Computed design of a nanobody against an SDR family oxidoreductase from Leeia

The target was an SDR family NAD(P)-dependent oxidoreductase from Leeia, of which the sequence used may be a single domain. Enzymes of this family use NAD(H) or NADP(H) as a cofactor. The binder was a nanobody of 124 residues, and both chains were numbered sequentially from their first residue. Every structure described here was modelled, and every verdict on a mutant came from a computed prediction, not from a measured affinity. Mutations were tried in pairs, each pair on the best design so far.

Target sequence: MKDYQAPANLLEGRVILITGASGGIGGALAKTCAKLGATVVLHGKRVKALERLYDEIEAAGGPTPAILPLDLATASEQEYNYAVSVLERQLKRLDGIVHCAAHCGDLSPMSNETIDVWQTMMRVNVIAPFALTKACLPLLMNSPDASVIVTSESHASQPSAYWGAFAASRAALEHAALGWADEWSRHEHLRVNVLVPGPVQSPARRRTHPAESQIGMATIDSLLPAYLYLLGAEGKGVRGQKIHLAQAGLAS

Starting nanobody sequence: QVQLQESGGGLVQAGGSLRLSCATSTHISSLSFLAWFRQAPGKEREFVAVLSTIGDDTDYANSVKNRFTISRDNAKNTVYLQMNSLKPEDTAVYYCAADRRRYIDPPPEDAKNWGQGTQVTVSS

Backbone model:
């Protein structure tokens, strides 16, 4: 799937919600999905960044996107339900969710992490993807081909010093996603997969690895074929899988 | 920049009706939404109603639901707020707001274009 070449109309007529769309992976994916015919819902908390991305998509000739300004650290269940009700009324359908939003924080020994940091990590990285996906479920169930993709991180399965609450939150989200895949196994039109991209050039990685050179590391754009494969019709046979892109030969 | 001009405010007795108008300097179809907000003296500005121009979806604040109706006339580039069964609590300056970008859950402060407002006074 890393070498997948998407046809130009892969996502024509589809509505795809991308969380953390102002981020590196989320932003690149939003632009590419729109180029391939999707109406993208651009989720994030930084409204001005989402507006710039919106304008880029329109200037490139993609379908008119929508902006969902929602702070995952503070959103209530009522706010998720309201946002989805507006999405349903305006866009009428939802054919995929790509969870790219994450709160990483600073690396530190777990003995220095506060309960507030742990609560925030669990709130943003676990509860919010669960709550948003749950609110969207009626729309996803009605789609003829729905795909939910959880973006994870390698430390979810390889615990390392200093990754504490973040790594724990990634592991919890992966477990929930695979549980959904099992529960929905009889619903042939809805699939859930976990994608582990490995080390990639990004602003987030500059914060966690400030001394590291990113020259020669996998680019964000090199990840997009896997996402597109999982979103589109050719990926219908892939469900309930955890996919490690570094193991699939994505170079650093 | 979109220019918005409200009109139709005035003094009305409780139980009465008014229709507010918001004229736009551009085709309504070039905007993703138009919304009405209101601000009573000493209070924060609050959401009243929104019309999405894509799909003709409408939504209302609970305090005005079933009493107020938002509608549009594309030929006149005008959005209306029909206000029925008016209460003294509806007394406020009413503002029209709009943006060309589509928002699923737009915060009030993120609309780019605001009118100057029109006063509605409901006497008991």
């Amino acid at each position: 799937m890393k070498d997948y070449q998407a046809p130009a109309n892969l996502l024509e007529g589809r509505v795809i919600l991308i969380t953390g769309a102002s981020g590196g992976i989320g932003g690149a994916l939003a632009k590419t999905c729109a180029k391939l015919g999707a109406t993208v819902v651009l989720h994030g908390k930084r409204v001005k960044a989402l507006e710039r991305l919106y304008d880029e998509i329109e200037a490139a000739g993609g379908p008119t996107p929508a902006i969902l300004p929602l702070d995952l650290a503070t959103a209530s269940e009522q706010e998720y339900n309201y946002a989805v009700s507006v999405l349903e009324r305006q866009l009428k359908r939802l054919d995929g969710i790509v969870h790219c939003a994450a709160h990483c924080g600073d690396l530190s020994p777990m003995s220095n992490e506060t309960i507030d940091v742990w609560q925030t990590m669990m709130r943003v990285n676990v509860i919010a993807p669960f709550a948003l996906t749950k609110a969207c479920l009626p729309l996803l169930m009605n789609s003829p081909d729905a795909s939910v993709i959880v973006t994870s991180e390698s430390h979810a399965s390889q615990p390392s010093a200093y990754w504490g609450a973040f790594a724990a939150s990634r592991a919890a989200l992966e477990h929930a996603a695979l549980g959904w895949a099992d529960e929905w196994s009889r619903h042939e039109h809805l699939r859930v997969n976990v994608l582990v991209p490995g080390p990639v050039q990004s602003p987030a990685r500059r914060r966690t690895h400030p001394a590291e050179s990113q020259i020669g590391m996998a680019t964000i754009d090199s990840l997009l074929p896997a996402y597109l494969y999982l979103l589109g019709a050719e990926g219908k046979g892939v469900r309930g899988q955890k996919i490690h892109l570094a193991q699939a030969g994505l170079a650093s | 920049q979109v220019q918005l001009q409200e009109s139709g405010g005035g003094l009305v007795q409780a139980g009465g009706s008014l229709r507010l108008s918001c004229a736009t300097s551009t085709h309504i179809s070039s905007l993703s939404f138009l919304a009405w907000f209101r601000q009573a003296p000493g209070k924060e500005r609050e959401f009243v109603a929104v019309l999405s121009t894509i799909g003709d979806d409408t939504d209302y604040a609970n305090s005005v639901k079933n009493r107020f109706t938002i509608s549009r006339d594309n030929a006149k580039n005008t959005v209306y707020l029909q206000m029925n069964s008016l209460k003294p609590e509806d007394t406020a300056v009413y503002y029209c707001a709009a943006d060309r970008r589509r928002y699923i859950d737009p915060p009030p402060e993120d609309a780019k274009n605001w009118g100057q407002g029109t006063q509605v006074t409901v006497s008991s």

The site on the target combined helices, strands and loops. One helical stretch offered V47, E51, Y54, D55 and E58, and another offered E79, Y82, A83, V86, L87, R89 and Q90. Between them lay the strand residues V41, A66, I67 and P69 and the loop residues T64 and P65. The surface was therefore greasy in the middle, with acidic residues on one side and the basic R89 on the other. In the starting design, CDR2 of the binder set D57 and D59 against target R89. CDR3 did most of the remaining work: R101 formed a salt bridge with D55, the R102 side chain hydrogen-bonded to the backbone of T64 and P65, and I104 sat among A66, L68, A83, V86 and L87. The backbones of R102 and I104 both paired with that of I67.

The first mutant carried R101Y and R102L, neighbouring mutations in CDR3. Together they were expected to hurt binding badly. In the parent, R101 paired with D55 and lay against E51, Y54 and I67, while R102 bonded to the T64 and P65 backbone and covered A66. The mutant had no reliably modelled pose, so its new contacts could not be read. Losing two positive charges beside an acidic patch may have contributed, but the two mutations could not be separated.

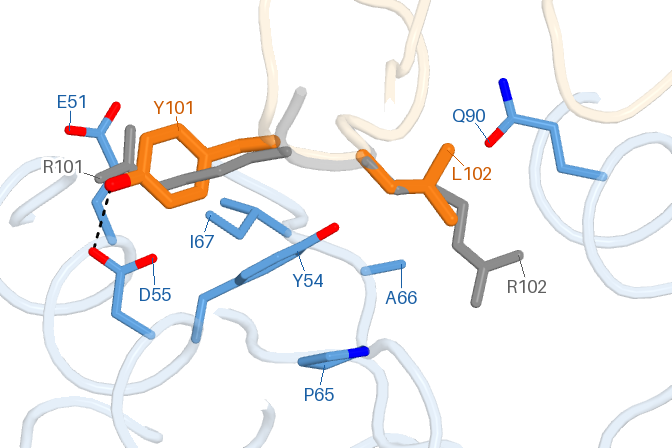
Close-up of R101Y and R102L, with the old side chains in gray, the new ones in orange and target residues including E51, Y54, D55 and A66 in blue. Only one of the repeated predictions is pictured each time, with dashes for its possible hydrogen bonds; some don't hold up in repeat predictions, and the text doesn't count them.

The second mutant combined I104L and D105L, also in CDR3, and was expected to make little difference. L104 stayed among A66, V86 and L87, exchanged L68 and A83 for V41, and kept its backbone pairing with I67. D105 had touched only Y82; L105 spread over L68, P69, L70, Y82 and A83. The backbone bond from Y103 to Q90 disappeared. Leucine is about as greasy as isoleucine, which may be why the first exchange was tolerated, and the extra contacts of L105 brought no predicted gain.

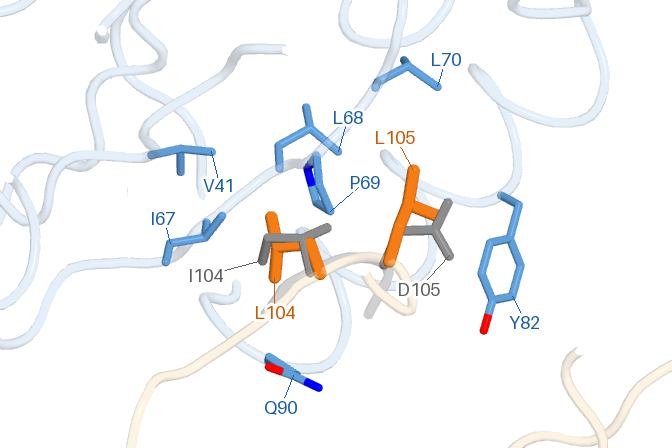
Close-up of I104L and D105L beside target residues V41, I67, L68, P69, L70 and Y82.

Next, S52R in CDR2 was paired with Y103F in CDR3. This mutant was expected to hurt badly. S52 had made only slight contact with Q90, whereas Y103 had hydrogen-bonded to E51, lain against I67 and bonded through its backbone to Q90. The prediction settled on no dependable pose, so the contacts do not explain the result or show which mutation was responsible.

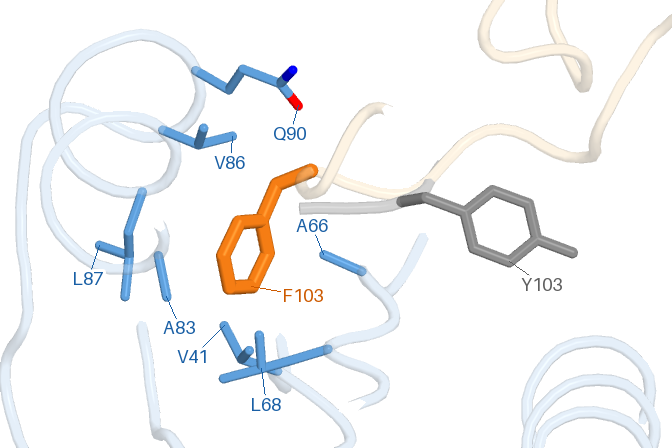
Close-up of Y103F, with target residues including A66, L68, V86, L87 and Q90.

R102L and I104L were then tried together in CDR3, and the pair was expected to hurt. L102 kept its backbone bonds to Y54 and I67 and its contact with A66, but it could no longer make the side-chain hydrogen bonds to the backbone of T64 and P65. L104 again swapped L68 and A83 for V41. Small changes nearby included the loss of the P107 contact with P69. The missing polar bonds of R102 are a plausible cause, since leucine cannot form them.

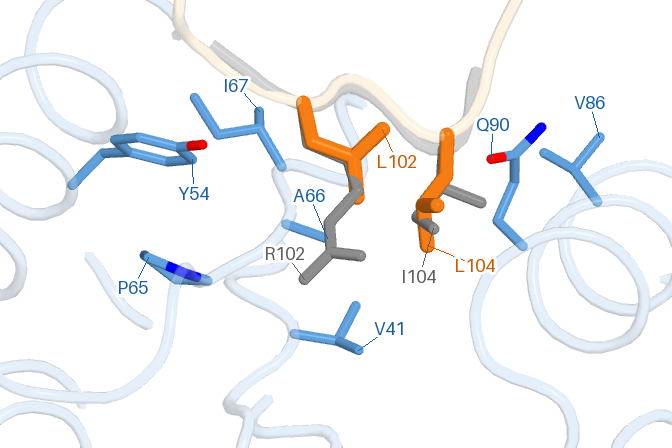
Close-up of R102L and I104L near target residues V41, Y54, P65, A66, I67 and V86.

The following mutant joined S52R in CDR2 to D110Y in CDR3. It was expected to help greatly, and both mutations were carried forward. R52 hydrogen-bonded to Y82 and lay along V86 and Q90, although its charge came close to that of R89. D110 had touched V47 alone; Y110 covered both V47 and P69. The I54 backbone also gained a bond to Q90. A long polar side chain in place of a small one, and an aromatic ring in place of a charge on a greasy patch, both suit these surroundings, but their shares of the gain were not isolated.

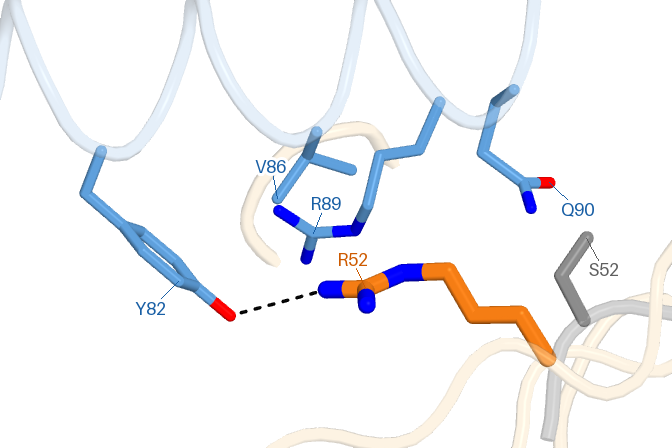
Close-up of S52R, with target residues Y82, V86, R89 and Q90.

On this new background, R102L and I104L were combined once more. This time they were expected to change little. The side-chain bonds to T64 and P65 were lost as before, while L102 added a contact with Q90. L104 reached V41 and kept all the greasy neighbours of I104. That fuller packing may have offset the lost polar bonds, though the contacts do not settle why the pair fared better here.

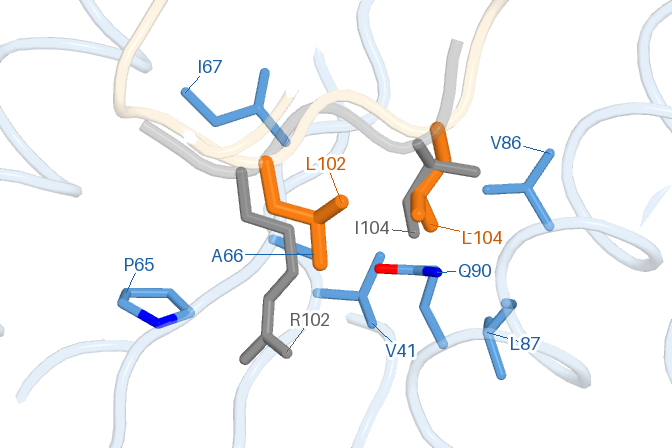
Close-up of R102L and I104L, with target residues V41, P65, A66, I67, V86, L87 and Q90.

R52Y in CDR2 and Y103S in CDR3 made up the next mutant, which was expected to hurt badly. Y52 kept only the contact with Q90, losing the hydrogen bond to Y82 and the packing on V86. Y103 had bonded to E51 and covered I67; the small S103 turned up beside E79 instead. The whole pose shifted, and D59 let go of Y82. Both new side chains made less of their old surroundings, so either mutation could have contributed.

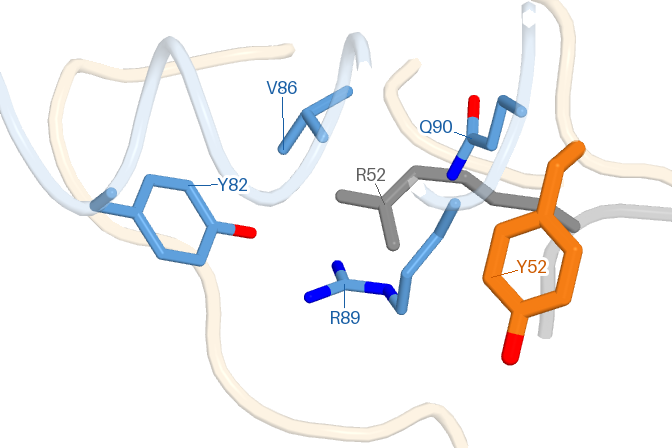
Close-up of R52Y, with target residues Y82, V86, R89 and Q90.

Two CDR3 mutations, Y103F and P107F, came next. The mutant was expected to help, and both were added to the best design so far. F103 gave up the hydrogen bond to E51 and settled over V47, I67 and P69. F107 made only light contact with P69 and E79, where P107 had packed on P69. A purely greasy ring probably suits the V47, I67 and P69 patch, although P107F was never tested apart from it.

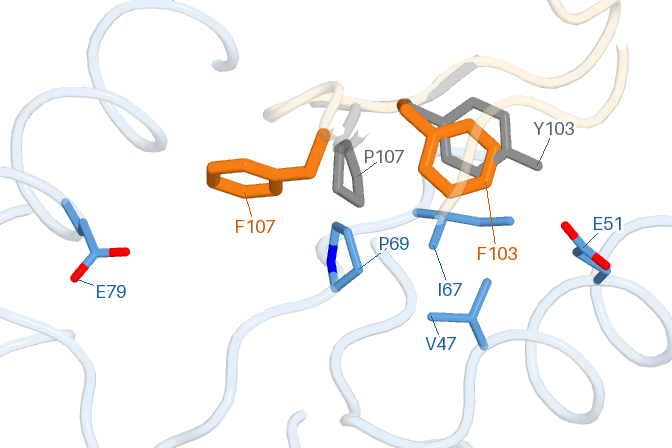
Close-up of Y103F and P107F, with target residues V47, E51, I67, P69 and E79.

R101W was then combined with F107L, both in CDR3. The prediction was a large loss. R101 had bridged to D55 and packed on E51 and Y54, while F107 had little contact to lose. No trustworthy pose emerged, so the new contacts remain unknown. Tryptophan cannot replace the positive charge facing D55, which may be part of the reason.

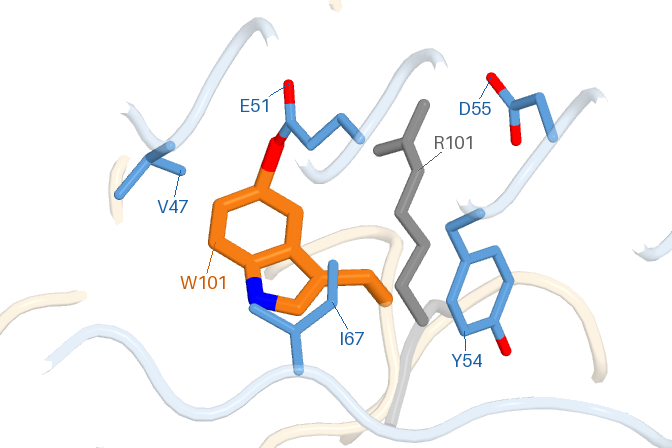
Close-up of R101W, with target residues V47, E51, Y54, D55 and I67.

R101Y and R102L returned together on the improved background, where they were expected to hurt, though less severely than in the starting design. Y101 still had a hydrogen bond to D55 and packed on E51, Y54, D55 and I67. L102 kept its backbone bonds and A66 but lost the side-chain bonds to T64 and P65. Since tyrosine largely held its place, the loss at 102 is the likelier cause, though this pair alone does not prove it.

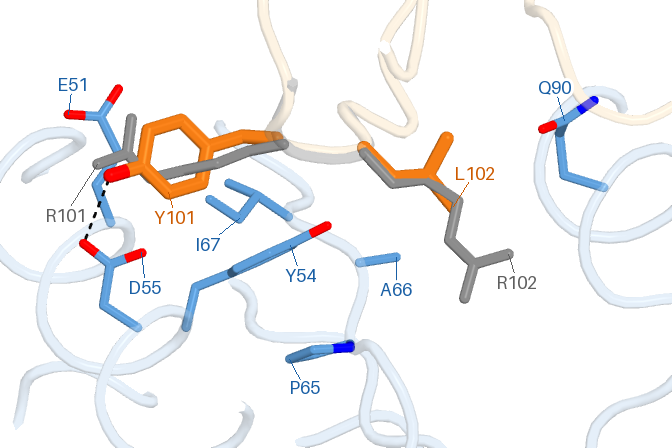
Close-up of R101Y and R102L, with target residues E51, Y54, D55, P65, A66, I67 and Q90.

The same R101Y was next paired with I104L instead, and this mutant was expected to make almost no difference. Y101 made the same contacts as before. L104 lost A83 but kept V41, A66, V86, L87 and its backbone pairing with I67, and R102 gained a contact with Y54. Tyrosine's ring and polar group may stand in for the salt bridge. Beside R101Y, then, I104L was predicted to be easier to bear than R102L.

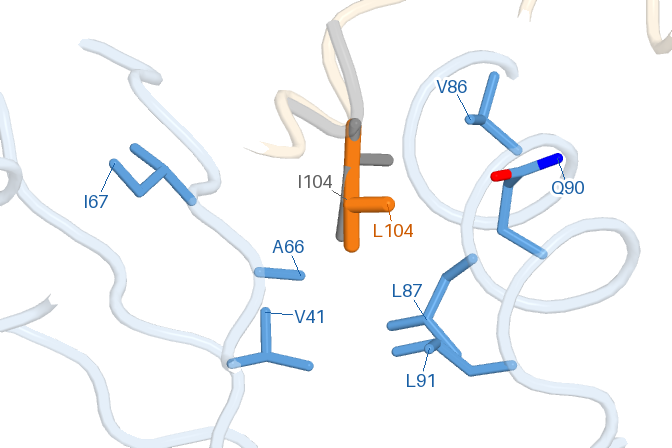
Close-up of I104L, with target residues V41, A66, I67, V86, L87, Q90 and L91.

R101W was tried again, now with Y110R, also in CDR3. The pair was expected to hurt badly. W101 touched only Q90, abandoning E51, Y54 and the salt bridge with D55. R110 found no lasting contact, where Y110 had covered V47 and P69. The R102 bond to the T64 backbone and the D57 bond to Q90 were lost as well. A bulky uncharged ring at 101 and a charge against a greasy patch at 110 are both plausible faults.

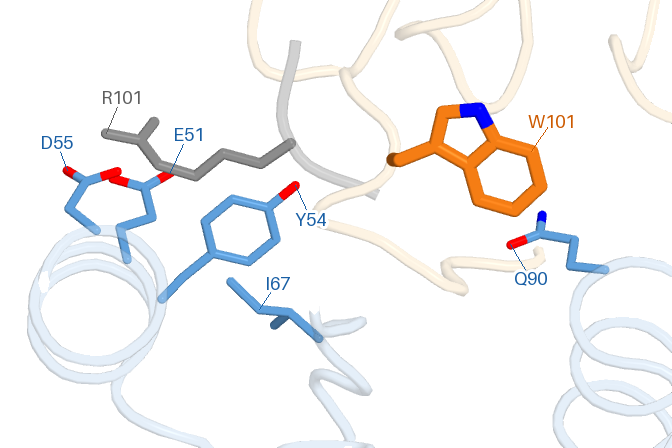
Close-up of R101W, with target residues E51, Y54, D55, I67 and Q90.

R52D in CDR2 and F107W in CDR3 followed, and they too were expected to hurt badly. D52 made no stable contact, so the bond to Y82 and the packing on V86 and Q90 were gone. D57 also lost its salt bridge with R89. W107 did not hold on to the target either. Aspartate is much shorter than arginine, which may explain the empty place at 52.

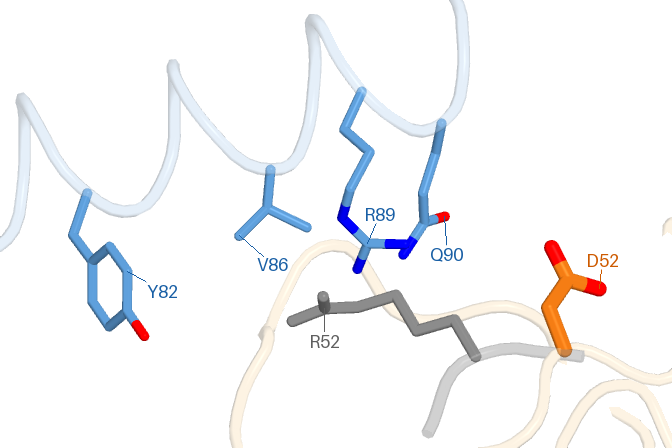
Close-up of R52D, with target residues Y82, V86, R89 and Q90.

In the next mutant, R102L was joined by K112D, both in CDR3. A severe loss was predicted. K112 had formed a salt bridge with E51, while D112 made no steady contact. L102 only grazed I67 and P69, having lost its bonds to Y54, T64, P65 and I67, and the pose moved. Reversing the charge at 112 would set two negative charges against each other near E51, a likely but unisolated cause.

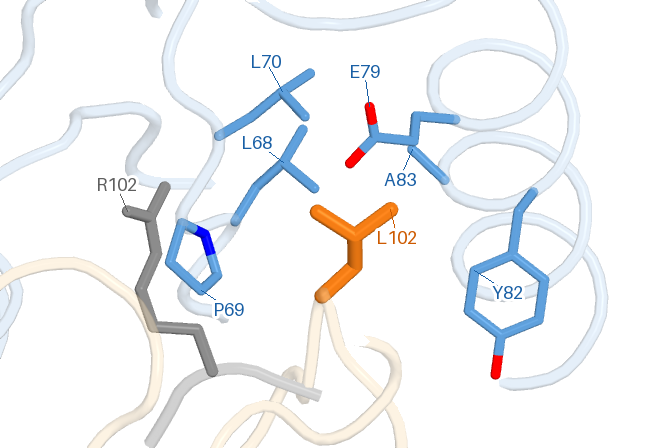
Close-up of R102L, with the old binder laid onto the new pose and target residues including L68, P69, Y82 and A83.

R52P in CDR2 was then paired with F103W in CDR3, and this combination was also expected to hurt badly. P52 lost every contact of R52, and D57 again lost R89. W103, by contrast, kept V47, I67 and P69, added E51 and gained a backbone bond to Q90. The damage therefore seems likelier to lie at 52, where proline has no polar group to offer Y82, but the extra bulk at 103 cannot be cleared.

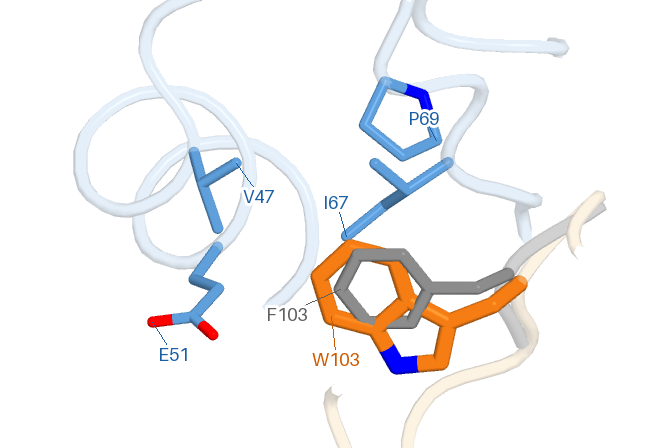
Close-up of F103W, with target residues V47, E51, I67 and P69.

R52Q in CDR2 and R101K in CDR3 were gentler in chemistry, one keeping polarity and the other charge. Even so, the mutant was expected to hurt badly. In the parent, R52 held Y82, V86 and Q90, and R101 held E51, Y54 and D55. No dependable pose was modelled for the mutant, so the contacts offer no explanation, and the fault could lie with either mutation or both.

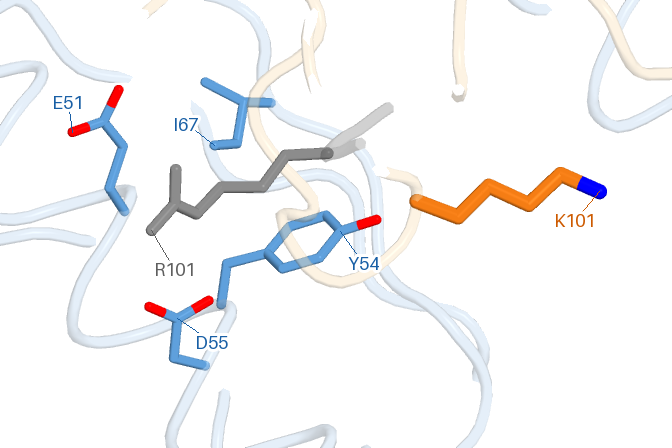
Close-up of R101K, laid onto the earlier design's pose, with target residues E51, Y54, D55 and I67.

Finally, I54A and D59N were made in CDR2, and they were expected to have no real effect. A54 kept the backbone bond to Q90, which does not depend on the side chain. N59 lost the salt bridge with R89 and the contact with Y82, leaving only a slight touch on R89. The remaining bridge from D57 to R89 may have covered for it.

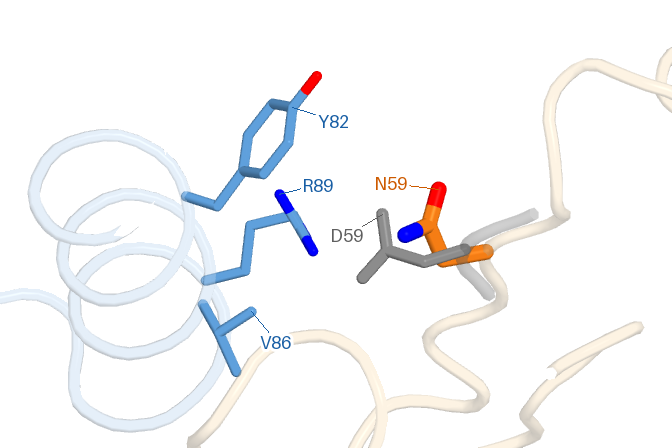
Close-up of D59N, with target residues Y82, V86 and R89.

The best design overall was thus the one carrying S52R, Y103F, P107F and D110Y, and it was expected to bind far better than the starting nanobody.

Final nanobody sequence: QVQLQESGGGLVQAGGSLRLSCATSTHISSLSFLAWFRQAPGKEREFVAVLRTIGDDTDYANSVKNRFTISRDNAKNTVYLQMNSLKPEDTAVYYCAADRRRFIDPFPEYAKNWGQGTQVTVSS

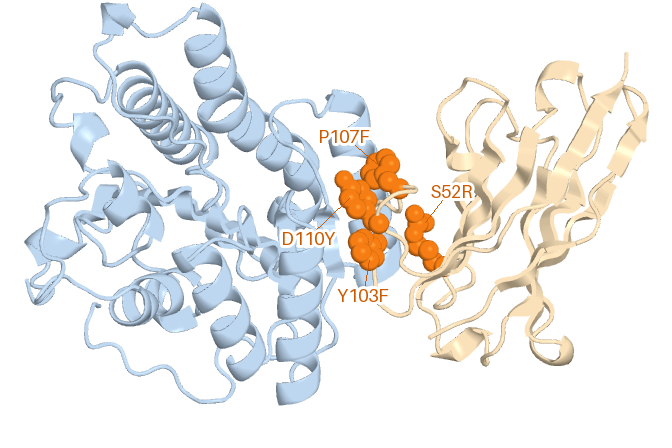
The whole final complex, with the target in pale blue, the binder in pale orange and the side chains that differ from the start shown as orange spheres.

Taken together, the predictions favor a binder that meets this target with a greasy centre flanked by well-placed charges. In CDR2, they favor arginine at 52, which reaches Y82, V86 and Q90; tyrosine, aspartate, proline and glutamine there all came with large predicted losses, though always beside a second mutation. D57 is worth keeping opposite R89, whereas D59 and the side chain of I54 appear replaceable.

In CDR3, position 101 should answer D55. Arginine does so by charge, and tyrosine was tolerated beside I104L; tryptophan did badly in both its mutants, and lysine in its only one. Arginine at 102 is the safer choice for its bonds to the T64 and P65 backbone, since R102L was expected to hurt in every pairing but one. Position 104 needs a greasy side chain for A66, V86 and L87, and isoleucine and leucine look nearly interchangeable. Position 105 accepted leucine without a predicted gain.

An aromatic ring is favored at 103 and 110, against V47 and P69, with phenylalanine at 103 also covering I67. Serine at 103 and arginine at 110 are best avoided, with the caution that neither was tested alone. Phenylalanine at 107 came with a predicted gain but touched little, so its own value is uncertain. Lysine at 112 suits E51, and an acidic residue there is a poor prospect. Above all, the predictions favor keeping long, polar side chains where they reach partners at the rim, and keeping charge off the greasy patch around V47 and P69.